Design review of an antibody Fv against the PWWP domain of PWWP domain-containing protein 3

The binder covers a mixed surface on the PWWP domain of Schizosaccharomyces pombe PWWP domain-containing protein 3. It includes a patch of methionine and aromatic side chains, a strand with backbone available for hydrogen bonding, and a helical stretch carrying both charges. All structures and binding outcomes here are computed predictions, not measurements.

Target sequence: NGEYVLAKMSSFPWWPARVASQKSIPTEVRERLKRNFRMDNGIFVQFLPSRDYAIISSSNVLPLTVD

Starting design: VH: EVQLVESGGGLVQPGGSLRLSCAASGFMFGLIYMNWVRQAPGKGLEWVGEIKTKPDSYTTHYAESVKGRFTISRDDSKNSLYLQMNSLKTEDTAVYYCARDKPSSYYPLVNRGGGGPWGQGTTVTVSS VL: DIVMTQTPLSLSVTPGQPASISCKSSQSLLDSDGYNQLNWVLQKPGQSPQRLIYEASNRASGVPDRFSGSGSGTDFTLKISRVEAEDVGVYYCMQDLRLLTFGQGTKLEIK

Computed backbone of the complex, before any changes:
Amino acid sequence: NGEYVLAKMSSFPWWPARVASQKSIPTEVRERLKRNFRMDNGIFVQFLPSRDYAIISSSNVLPLTVD
Amino acid sequence: EVQLVESGGGLVQPGGSLRLSCAASGFMFGLIYMNWVRQAPGKGLEWVGEIKTKPDSYTTHYAESVKGRFTISRDDSKNSLYLQMNSLKTEDTAVYYCARDKPSSYYPLVNRGGGGPWGQGTTVTVSS
Amino acid sequence: DIVMTQTPLSLSVTPGQPASISCKSSQSLLDSDGYNQLNWVLQKPGQSPQRLIYEASNRASGVPDRFSGSGSGTDFTLKISRVEAEDVGVYYCMQDLRLLTFGQGTKLEIK
């Protein structure tokens, strides 16, 4: 939770985001994403700097690692 | 830092044409519906039109006051929104703003309170 | 078209006192998920508009908690619990359920 990652949505470039836990996301946002988009292994993220929330397949999320 | 920067305004005679541009940054532009909004001197805000996204076939909608004269387009590869204004009238005199709107319903994305700031606007003056 | 009607159109308030602005829509602004698609926007003198409240009651990022929104369906209210000098400007309600429509605006001034 709060971890910086790169997330990929559709044909768009890998985009910076932070991992969001289900508890840290406003309830209405989480329910809207889950109800309208079924995703077996989805990870909630918040894209930066726009702060838009999304649900992304785990295969489309990469940890942002420096070293 | 979500940014929207409008340009292309100027002075034009009635019946003339202008093309406005809006450069976007800080978000995935192609996922987001975009709007043009205007404000005549001393008046309130007025919606001009909307353009949707690629999965929506870039469908557009316009206010009755501009329908048939204005055309909205976008170039997702350039993160740019455009407003082509033809057959301009004096009542089209205004500051024009671009504004981001909702994410397309085809994407699992929700924006919340961070719809980004409105830009500085670009001024169009239609006068003889 | 959804018509948005604001009252009052002008307010003059002593600093530190509360202010209240009403917005009524010609149609319900509840979307299919049960959320009100009603926003409050402030335009300070000489500045571009900025969103204060979205979905009737949620404050946008950076907006002080003295601003609060309430209401549902067709009747909405923006309240400022203690007006400050920096709050002067024109307040608009705006619906984004079907396209966009703005209220007429409410000019807030300091007495």

Binder residues are marked HC for the heavy chain or LC for the light chain, and unmarked residues belong to the target. Numbering is sequential along each chain and follows no antibody scheme.

At the start, CDR-H3 lies along the target strand, where HC Pro108 and HC Val110 form backbone hydrogen bonds with Ile55 and Tyr53, and HC Arg100 pairs with Asp52. CDR-H1 covers Met9, Phe12, Trp15 and Phe47, while the light chain faces Glu28, Arg32 and Arg35 in the helical stretch. Each step edits the working design, meaning the best one so far.

1. Combining HC Gly30 to Met, HC Pro108 to Val and LC Tyr35 to Gln impairs predicted binding. Beforehand, HC Gly30 grazes Phe12, HC Pro108 rests on Met9 and Phe37, and LC Tyr35 lies against Glu28 and Arg32. The variant cannot be placed reliably on the target, so its contacts are unknown and no single edit can be blamed. None is kept.

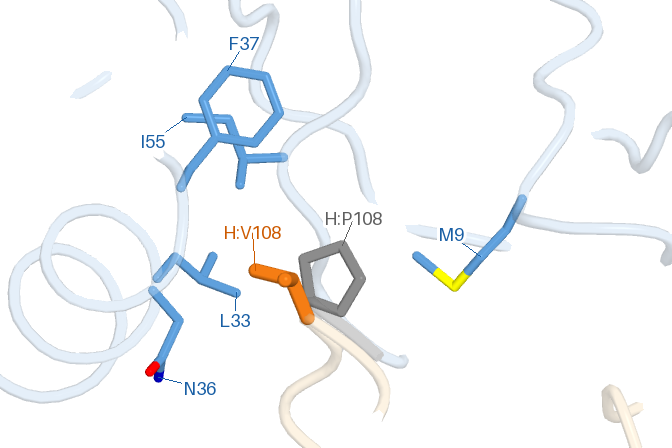
HC Pro108 to Val near target Met9, Phe37 and Ile55, with the old side chain gray, the new one orange and target residues blue. Here and below, any dashes link polar atoms that lie close in one sampled model; the text follows the consensus of the predictions, so the two can differ.

2. With LC Glu55 to Asp, the modelled complex seems about as tightly bound. The shorter CDR-L2 acid loses its salt bridge to Arg32 and stays near the like-charged Glu28. Heavy-chain contacts also shift, including a new hydrogen bond from HC Asn111 to Asp52, so the bridge may be either minor or compensated. LC Glu55 stays.

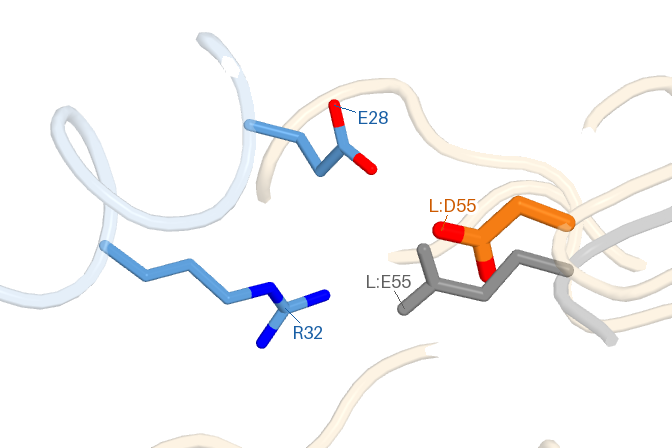
LC Glu55 to Asp beside target Glu28 and Arg32.

3. The HC Pro108 to Gly variant is a worse predicted binder than the working design. Packing on Met9 and Phe37 fades to glancing contact, and the backbone hydrogen bond to Ile55 disappears. Proline probably supplies both a nonpolar surface and a restrained backbone, neither of which glycine offers. The edit is dropped.

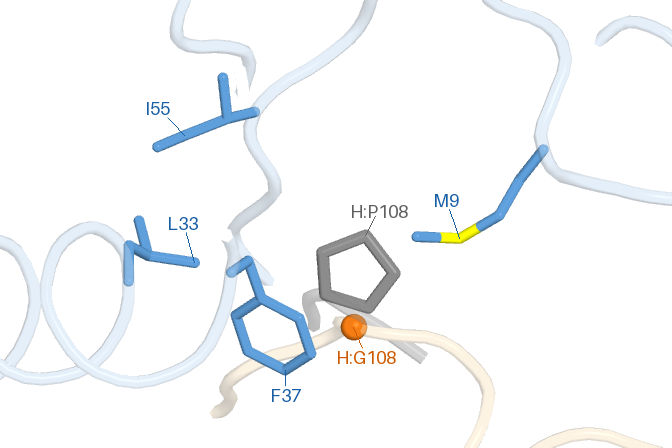
HC Pro108 to Gly among target Met9, Leu33, Phe37 and Ile55.

4. HC Arg100 to Leu is predicted to underperform the working design by a wide margin. The arginine, at the base of CDR-H3, forms a salt bridge with Asp52 that leucine cannot make, and no dependable bound arrangement emerges for the variant. This suggests that the charge pair helps anchor the loop. The arginine stays.

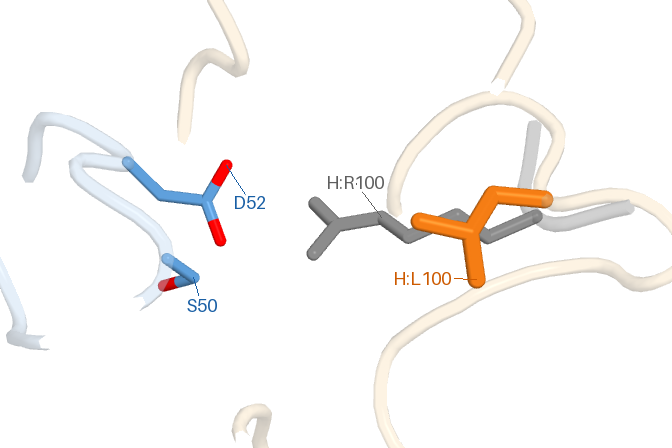
HC Arg100 to Leu near target Ser50 and Asp52.

5. HC Tyr106 to Asn leaves predicted binding about where it is. Either side chain only brushes Phe37, so the aromatic ring at this CDR-H3 position appears to add little to the interface. The working design is unchanged.

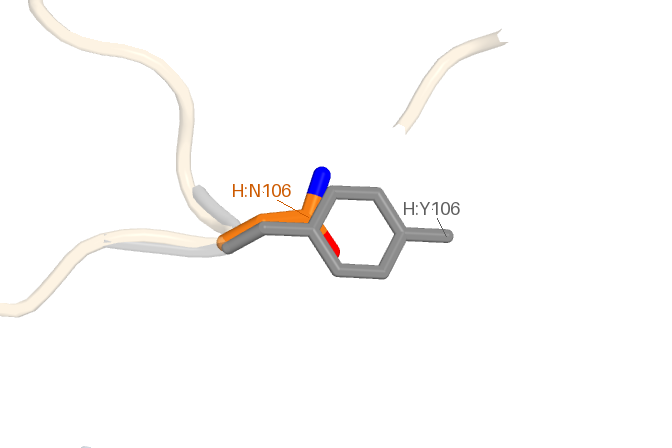
HC Tyr106 to Asn, with no target residue close enough to be drawn.

6. With HC Arg112 to Asn, the modelled complex seems slightly more tightly bound. This CDR-H3 position trades packing on Pro26 and Tyr53 and a salt bridge to Glu28 for packing on Arg51 and a backbone hydrogen bond to Asp52. A small neutral residue may sit more easily here, since the arginine approaches target Arg32 or Arg51 in some earlier variants. The edit is carried forward.

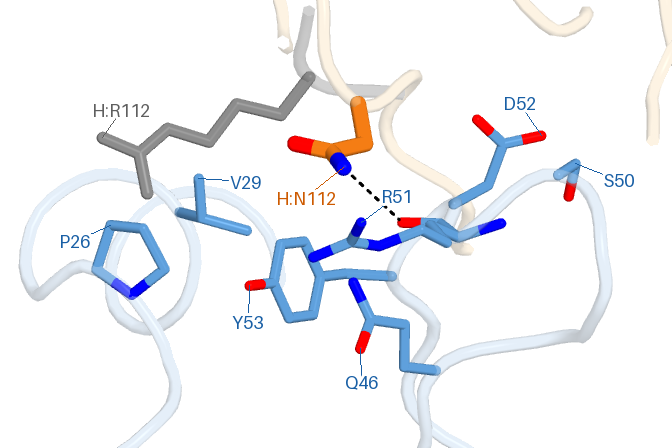
HC Arg112 to Asn near target Pro26, Arg51, Asp52 and Tyr53.

7. The variant with HC Ile32 to Phe, HC Val110 to Leu and HC Gly115 to Asn is a better predicted binder than the working design. HC Leu110 keeps the contacts with Val29, Leu33 and the Tyr53 backbone and also reaches Arg32. HC Phe32 in CDR-H1 and HC Asn115 in CDR-H3 graze Asp52 and Ser50 respectively, where their predecessors make no lasting contact. HC Pro108 also picks up Met39. The credit cannot be divided from this step, and all three edits are kept.

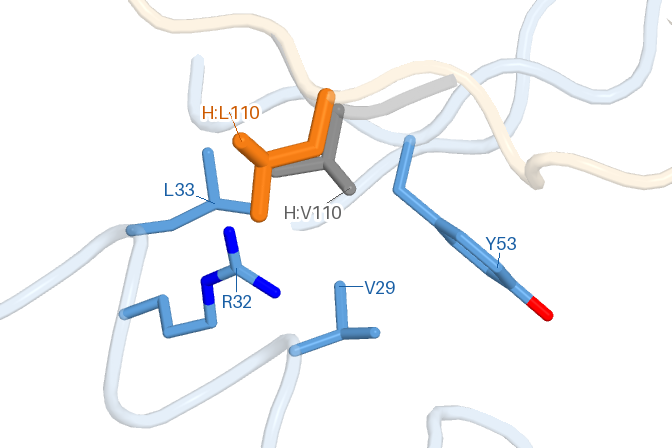
HC Val110 to Leu against target Val29, Arg32, Leu33 and Tyr53.

8. HC Phe32 to Asn probably underperforms the working design in the prediction. Its light touch on Asp52 goes, HC Leu31 and HC Tyr107 leave Phe12, and HC Pro108 leaves Met39, although hydrogen bonds to Ser50 and Asn36 appear elsewhere. The ring may help indirectly by supporting the neighbouring loops. HC Phe32 stays.

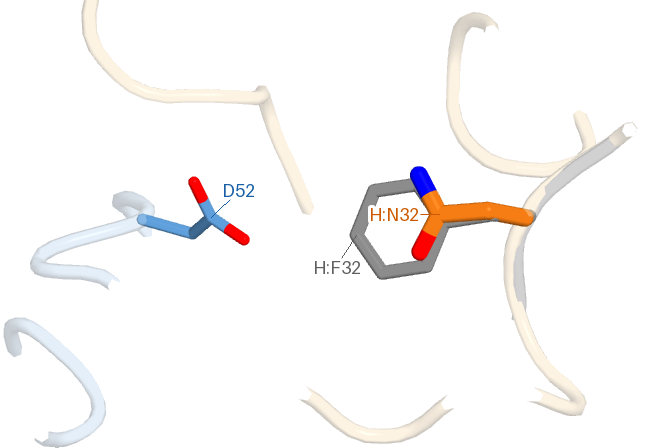
HC Phe32 to Asn beside target Asp52.

9. Pairing HC Phe32 to Trp with HC Pro108 to Trp impairs predicted binding. HC Trp32 packs against Asp52, while HC Trp108 keeps Phe37 and the Ile55 backbone bond and gains Asn36, but gives up Met9 and Met39. HC Met28 also loses Phe12, and HC Leu109 loses Asp52 and Ala54. One or both bulky rings may displace their neighbours. Neither is kept.

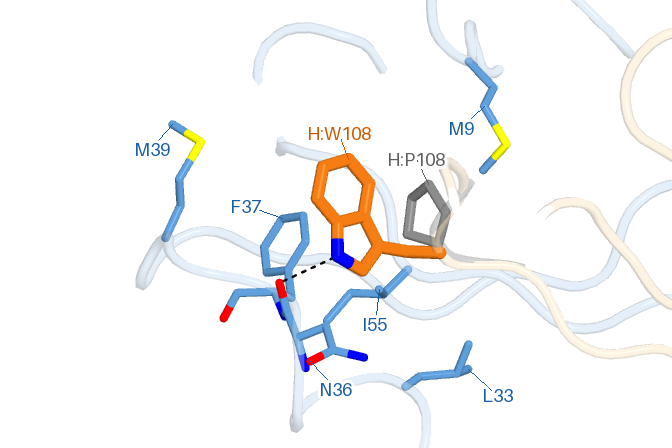
HC Pro108 to Trp among target Met9, Asn36, Phe37, Met39 and Ile55.

10. With HC Leu110 to Val, the modelled complex seems just as tightly bound. Valine covers the same Val29, Arg32 and Leu33 and keeps the Tyr53 backbone bond, though HC Pro108 loses Met39. Either aliphatic residue appears to serve, which suggests that the gain in step 7 owes more to one or both of the other edits. HC Leu110 remains.

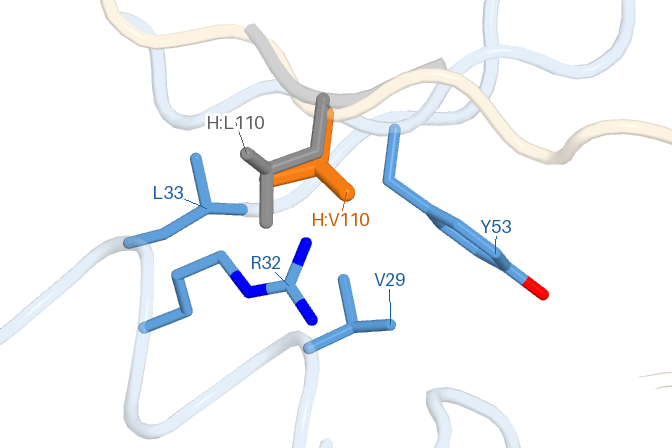
HC Leu110 to Val against target Val29, Arg32, Leu33 and Tyr53.

11. The HC Met28 to Ile variant is a slightly better predicted binder than the working design. Both CDR-H1 side chains sit on Phe12, Trp15 and Phe47. Elsewhere, HC Phe32 settles against Asp52 and HC Asn112 loses its backbone bond to that residue. The stiffer, branched isoleucine may fit the aromatic cluster with less loss of freedom. The edit is carried forward.

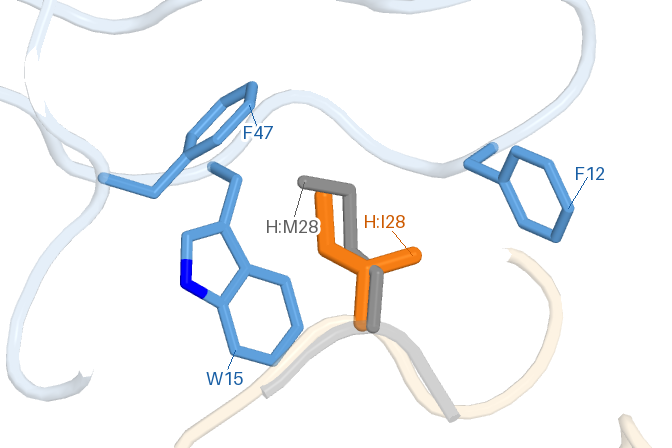
HC Met28 to Ile against target Phe12, Trp15 and Phe47.

12. HC Leu31 to Ala with LC Asn58 to Phe is predicted to outperform the working design slightly. HC Ala31 keeps Phe12 but loses Met9, while LC Phe58 brings a previously unengaged CDR-L2 position onto Glu28. Some heavy-chain packing on Asp52 and Ile55 is lost. The new ring contact may outweigh these losses, but the edits are not tested separately. Both are kept.

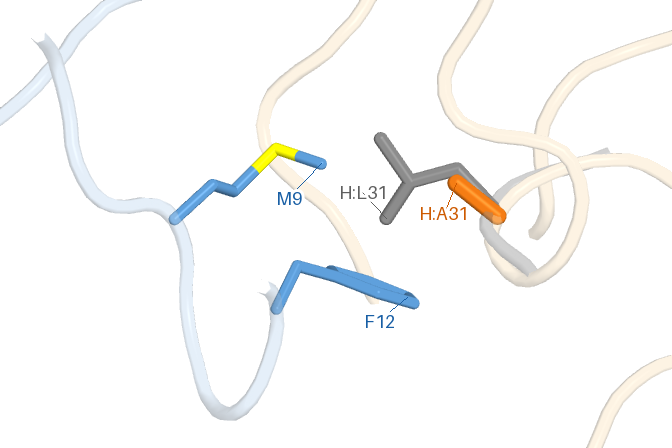
HC Leu31 to Ala beside target Met9 and Phe12.

13. Combining HC Leu109 to Ile with LC Tyr35 to Glu hardly moves predicted binding. HC Ile109 retains Met9 and Phe47 and adds Asp52 and Ala54. In CDR-L1, LC Glu35 gains a salt bridge to Arg32 but loses the tyrosine's hydrogen bond and packing with Glu28. The changes may cancel, or each may be small. Neither edit is adopted.

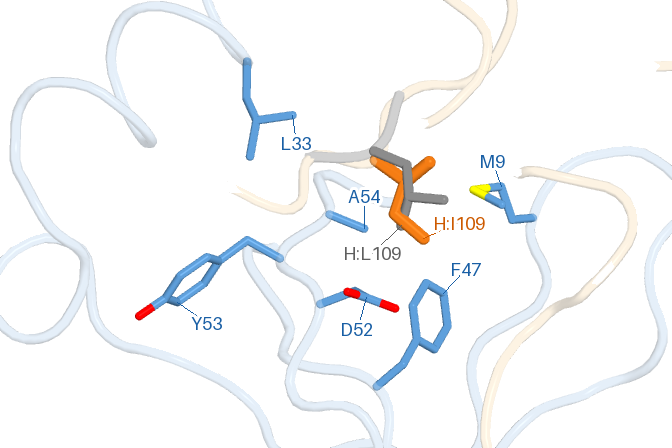
HC Leu109 to Ile among target Met9, Phe47, Asp52 and Ala54.

14. With HC Tyr107 to Leu, the modelled complex seems about as tightly bound. Leucine keeps this CDR-H3 position on Phe12 but loses Met9 and Ser10. Those contacts may be dispensable, or offset as HC Glu1 meets Pro49 and HC Phe32 meets Asp52. The tyrosine stays.

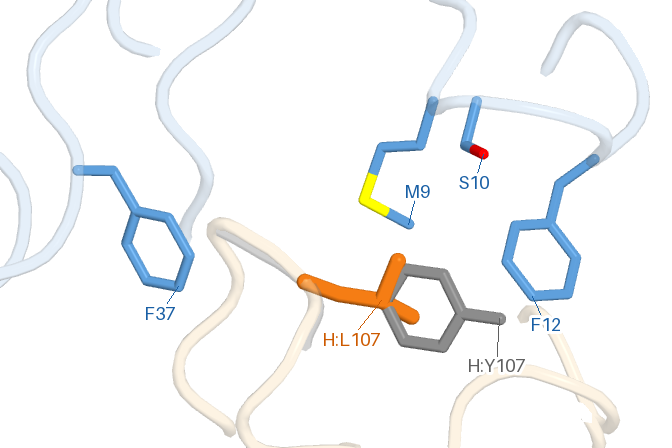
HC Tyr107 to Leu near target Met9, Ser10, Phe12 and Phe37.

15. The variant with HC Phe32 to Lys, HC Asn111 to Arg and LC Asp33 to Glu is a worse predicted binder than the working design. LC Glu33 keeps a hydrogen bond to Asn36 and adds salt bridges to Arg32 and Arg35. HC Lys32 pairs with Asp52, which HC Arg111, like the asparagine, only skims. However, HC Arg100 loses its own bridge to Asp52, and LC Phe58 leaves Glu28. The added positive charges plausibly compete for a single carboxylate, though no edit is isolated. All are dropped.

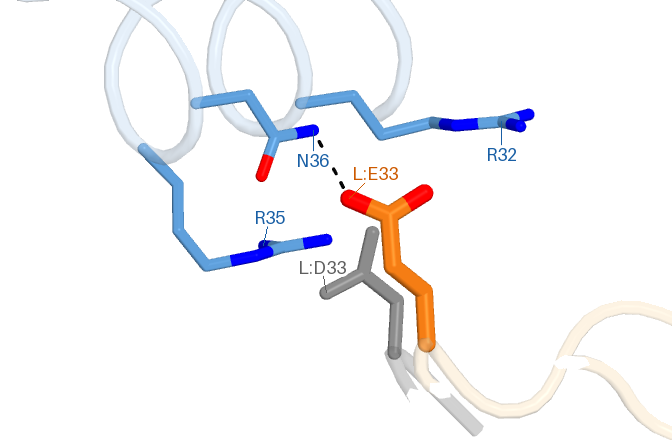
LC Asp33 to Glu facing target Arg32, Arg35 and Asn36.

16. HC Gly26 to Leu with HC Asn115 to Gln roughly matches the working design in predicted binding. HC Leu26 in CDR-H1 exchanges a backbone hydrogen bond with Ser50 for packing on Pro49, and the longer HC Gln115 reaches Asp52 with a new hydrogen bond. Packing on Arg51 and Glu28 is lost elsewhere, so the trade appears even. Neither edit is adopted.

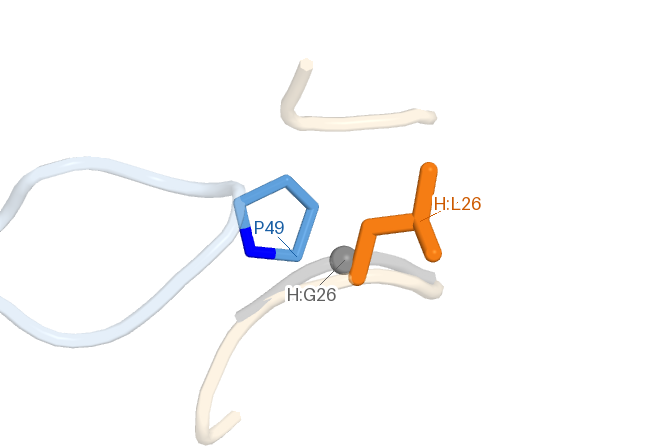
HC Gly26 to Leu beside target Pro49.

17. Pairing HC Pro108 to Leu with LC Phe58 to Tyr impairs predicted binding. HC Leu108 holds Phe37, Met39 and the Ile55 backbone bond but loses Met9. LC Tyr58 rests on Glu28 as the phenylalanine does, while LC Tyr35 stops packing there. Step 3 makes the loss of proline the likelier cause, without excluding the light-chain edit. Both are dropped.

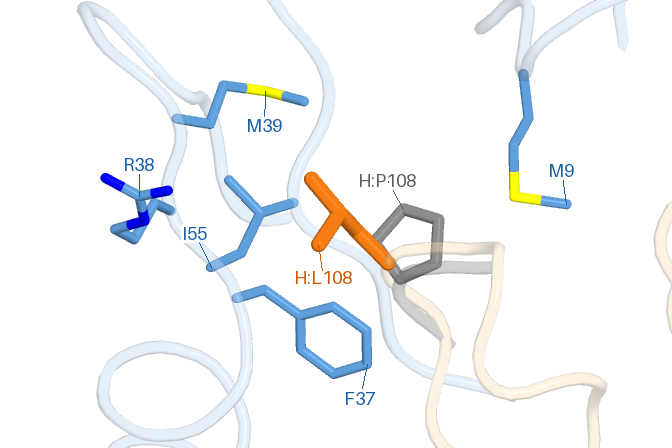
HC Pro108 to Leu among target Met9, Phe37, Met39 and Ile55.

The best design overall is the one from step 12, which ranks far above the start in predicted binding and has a confidently modelled interface. It differs from the start by HC Ile28, HC Ala31, HC Phe32, HC Leu110, HC Asn112, HC Asn115 and LC Phe58.

Final design: VH: EVQLVESGGGLVQPGGSLRLSCAASGFIFGAFYMNWVRQAPGKGLEWVGEIKTKPDSYTTHYAESVKGRFTISRDDSKNSLYLQMNSLKTEDTAVYYCARDKPSSYYPLLNNGGNGPWGQGTTVTVSS VL: DIVMTQTPLSLSVTPGQPASISCKSSQSLLDSDGYNQLNWVLQKPGQSPQRLIYEASFRASGVPDRFSGSGSGTDFTLKISRVEAEDVGVYYCMQDLRLLTFGQGTKLEIK

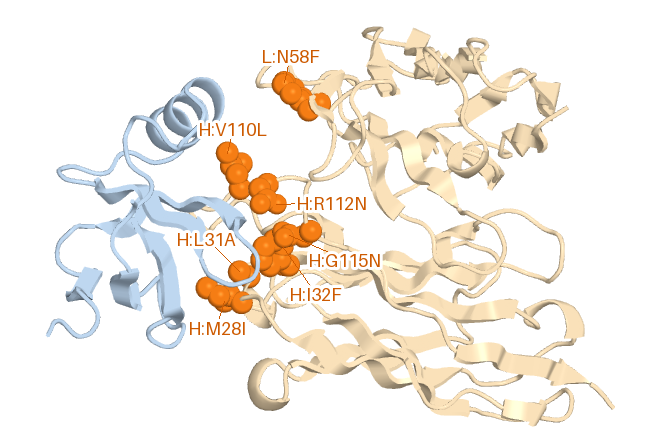
The whole final complex, with the target pale blue, the binder pale orange and side chains that differ from the start as orange spheres.

The predictions favor a binder whose CDR-H3 pairs with the backbone of target Tyr53 and Ile55, with HC Arg100 bridging to Asp52 and HC Pro108 lying on Met9, Phe37 and Met39. Around this core they favor aliphatic side chains: HC Leu109 on Met9 and Phe47, leucine or valine at HC 110 against Val29 and Leu33, and, by a slight margin, isoleucine at HC 28 on the aromatic cluster. Neutral asparagine is slightly preferred to arginine at HC 112, and phenylalanine is probably preferred to asparagine at HC 32. LC Phe58 on Glu28 has support only in combination with HC Ala31, while HC 106, HC 107 and LC 55 tolerate the replacements tried.

The predictions argue against removing HC Arg100 and, less directly, against crowding Asp52 with more positive charge. They also disfavor every variant that replaces HC Pro108, although only glycine is tested alone. Variants that add salt bridges to the helical stretch bring no predicted gain, so such bridges should not come at the expense of the Asp52 anchor, the backbone pairing or the nonpolar packing around them.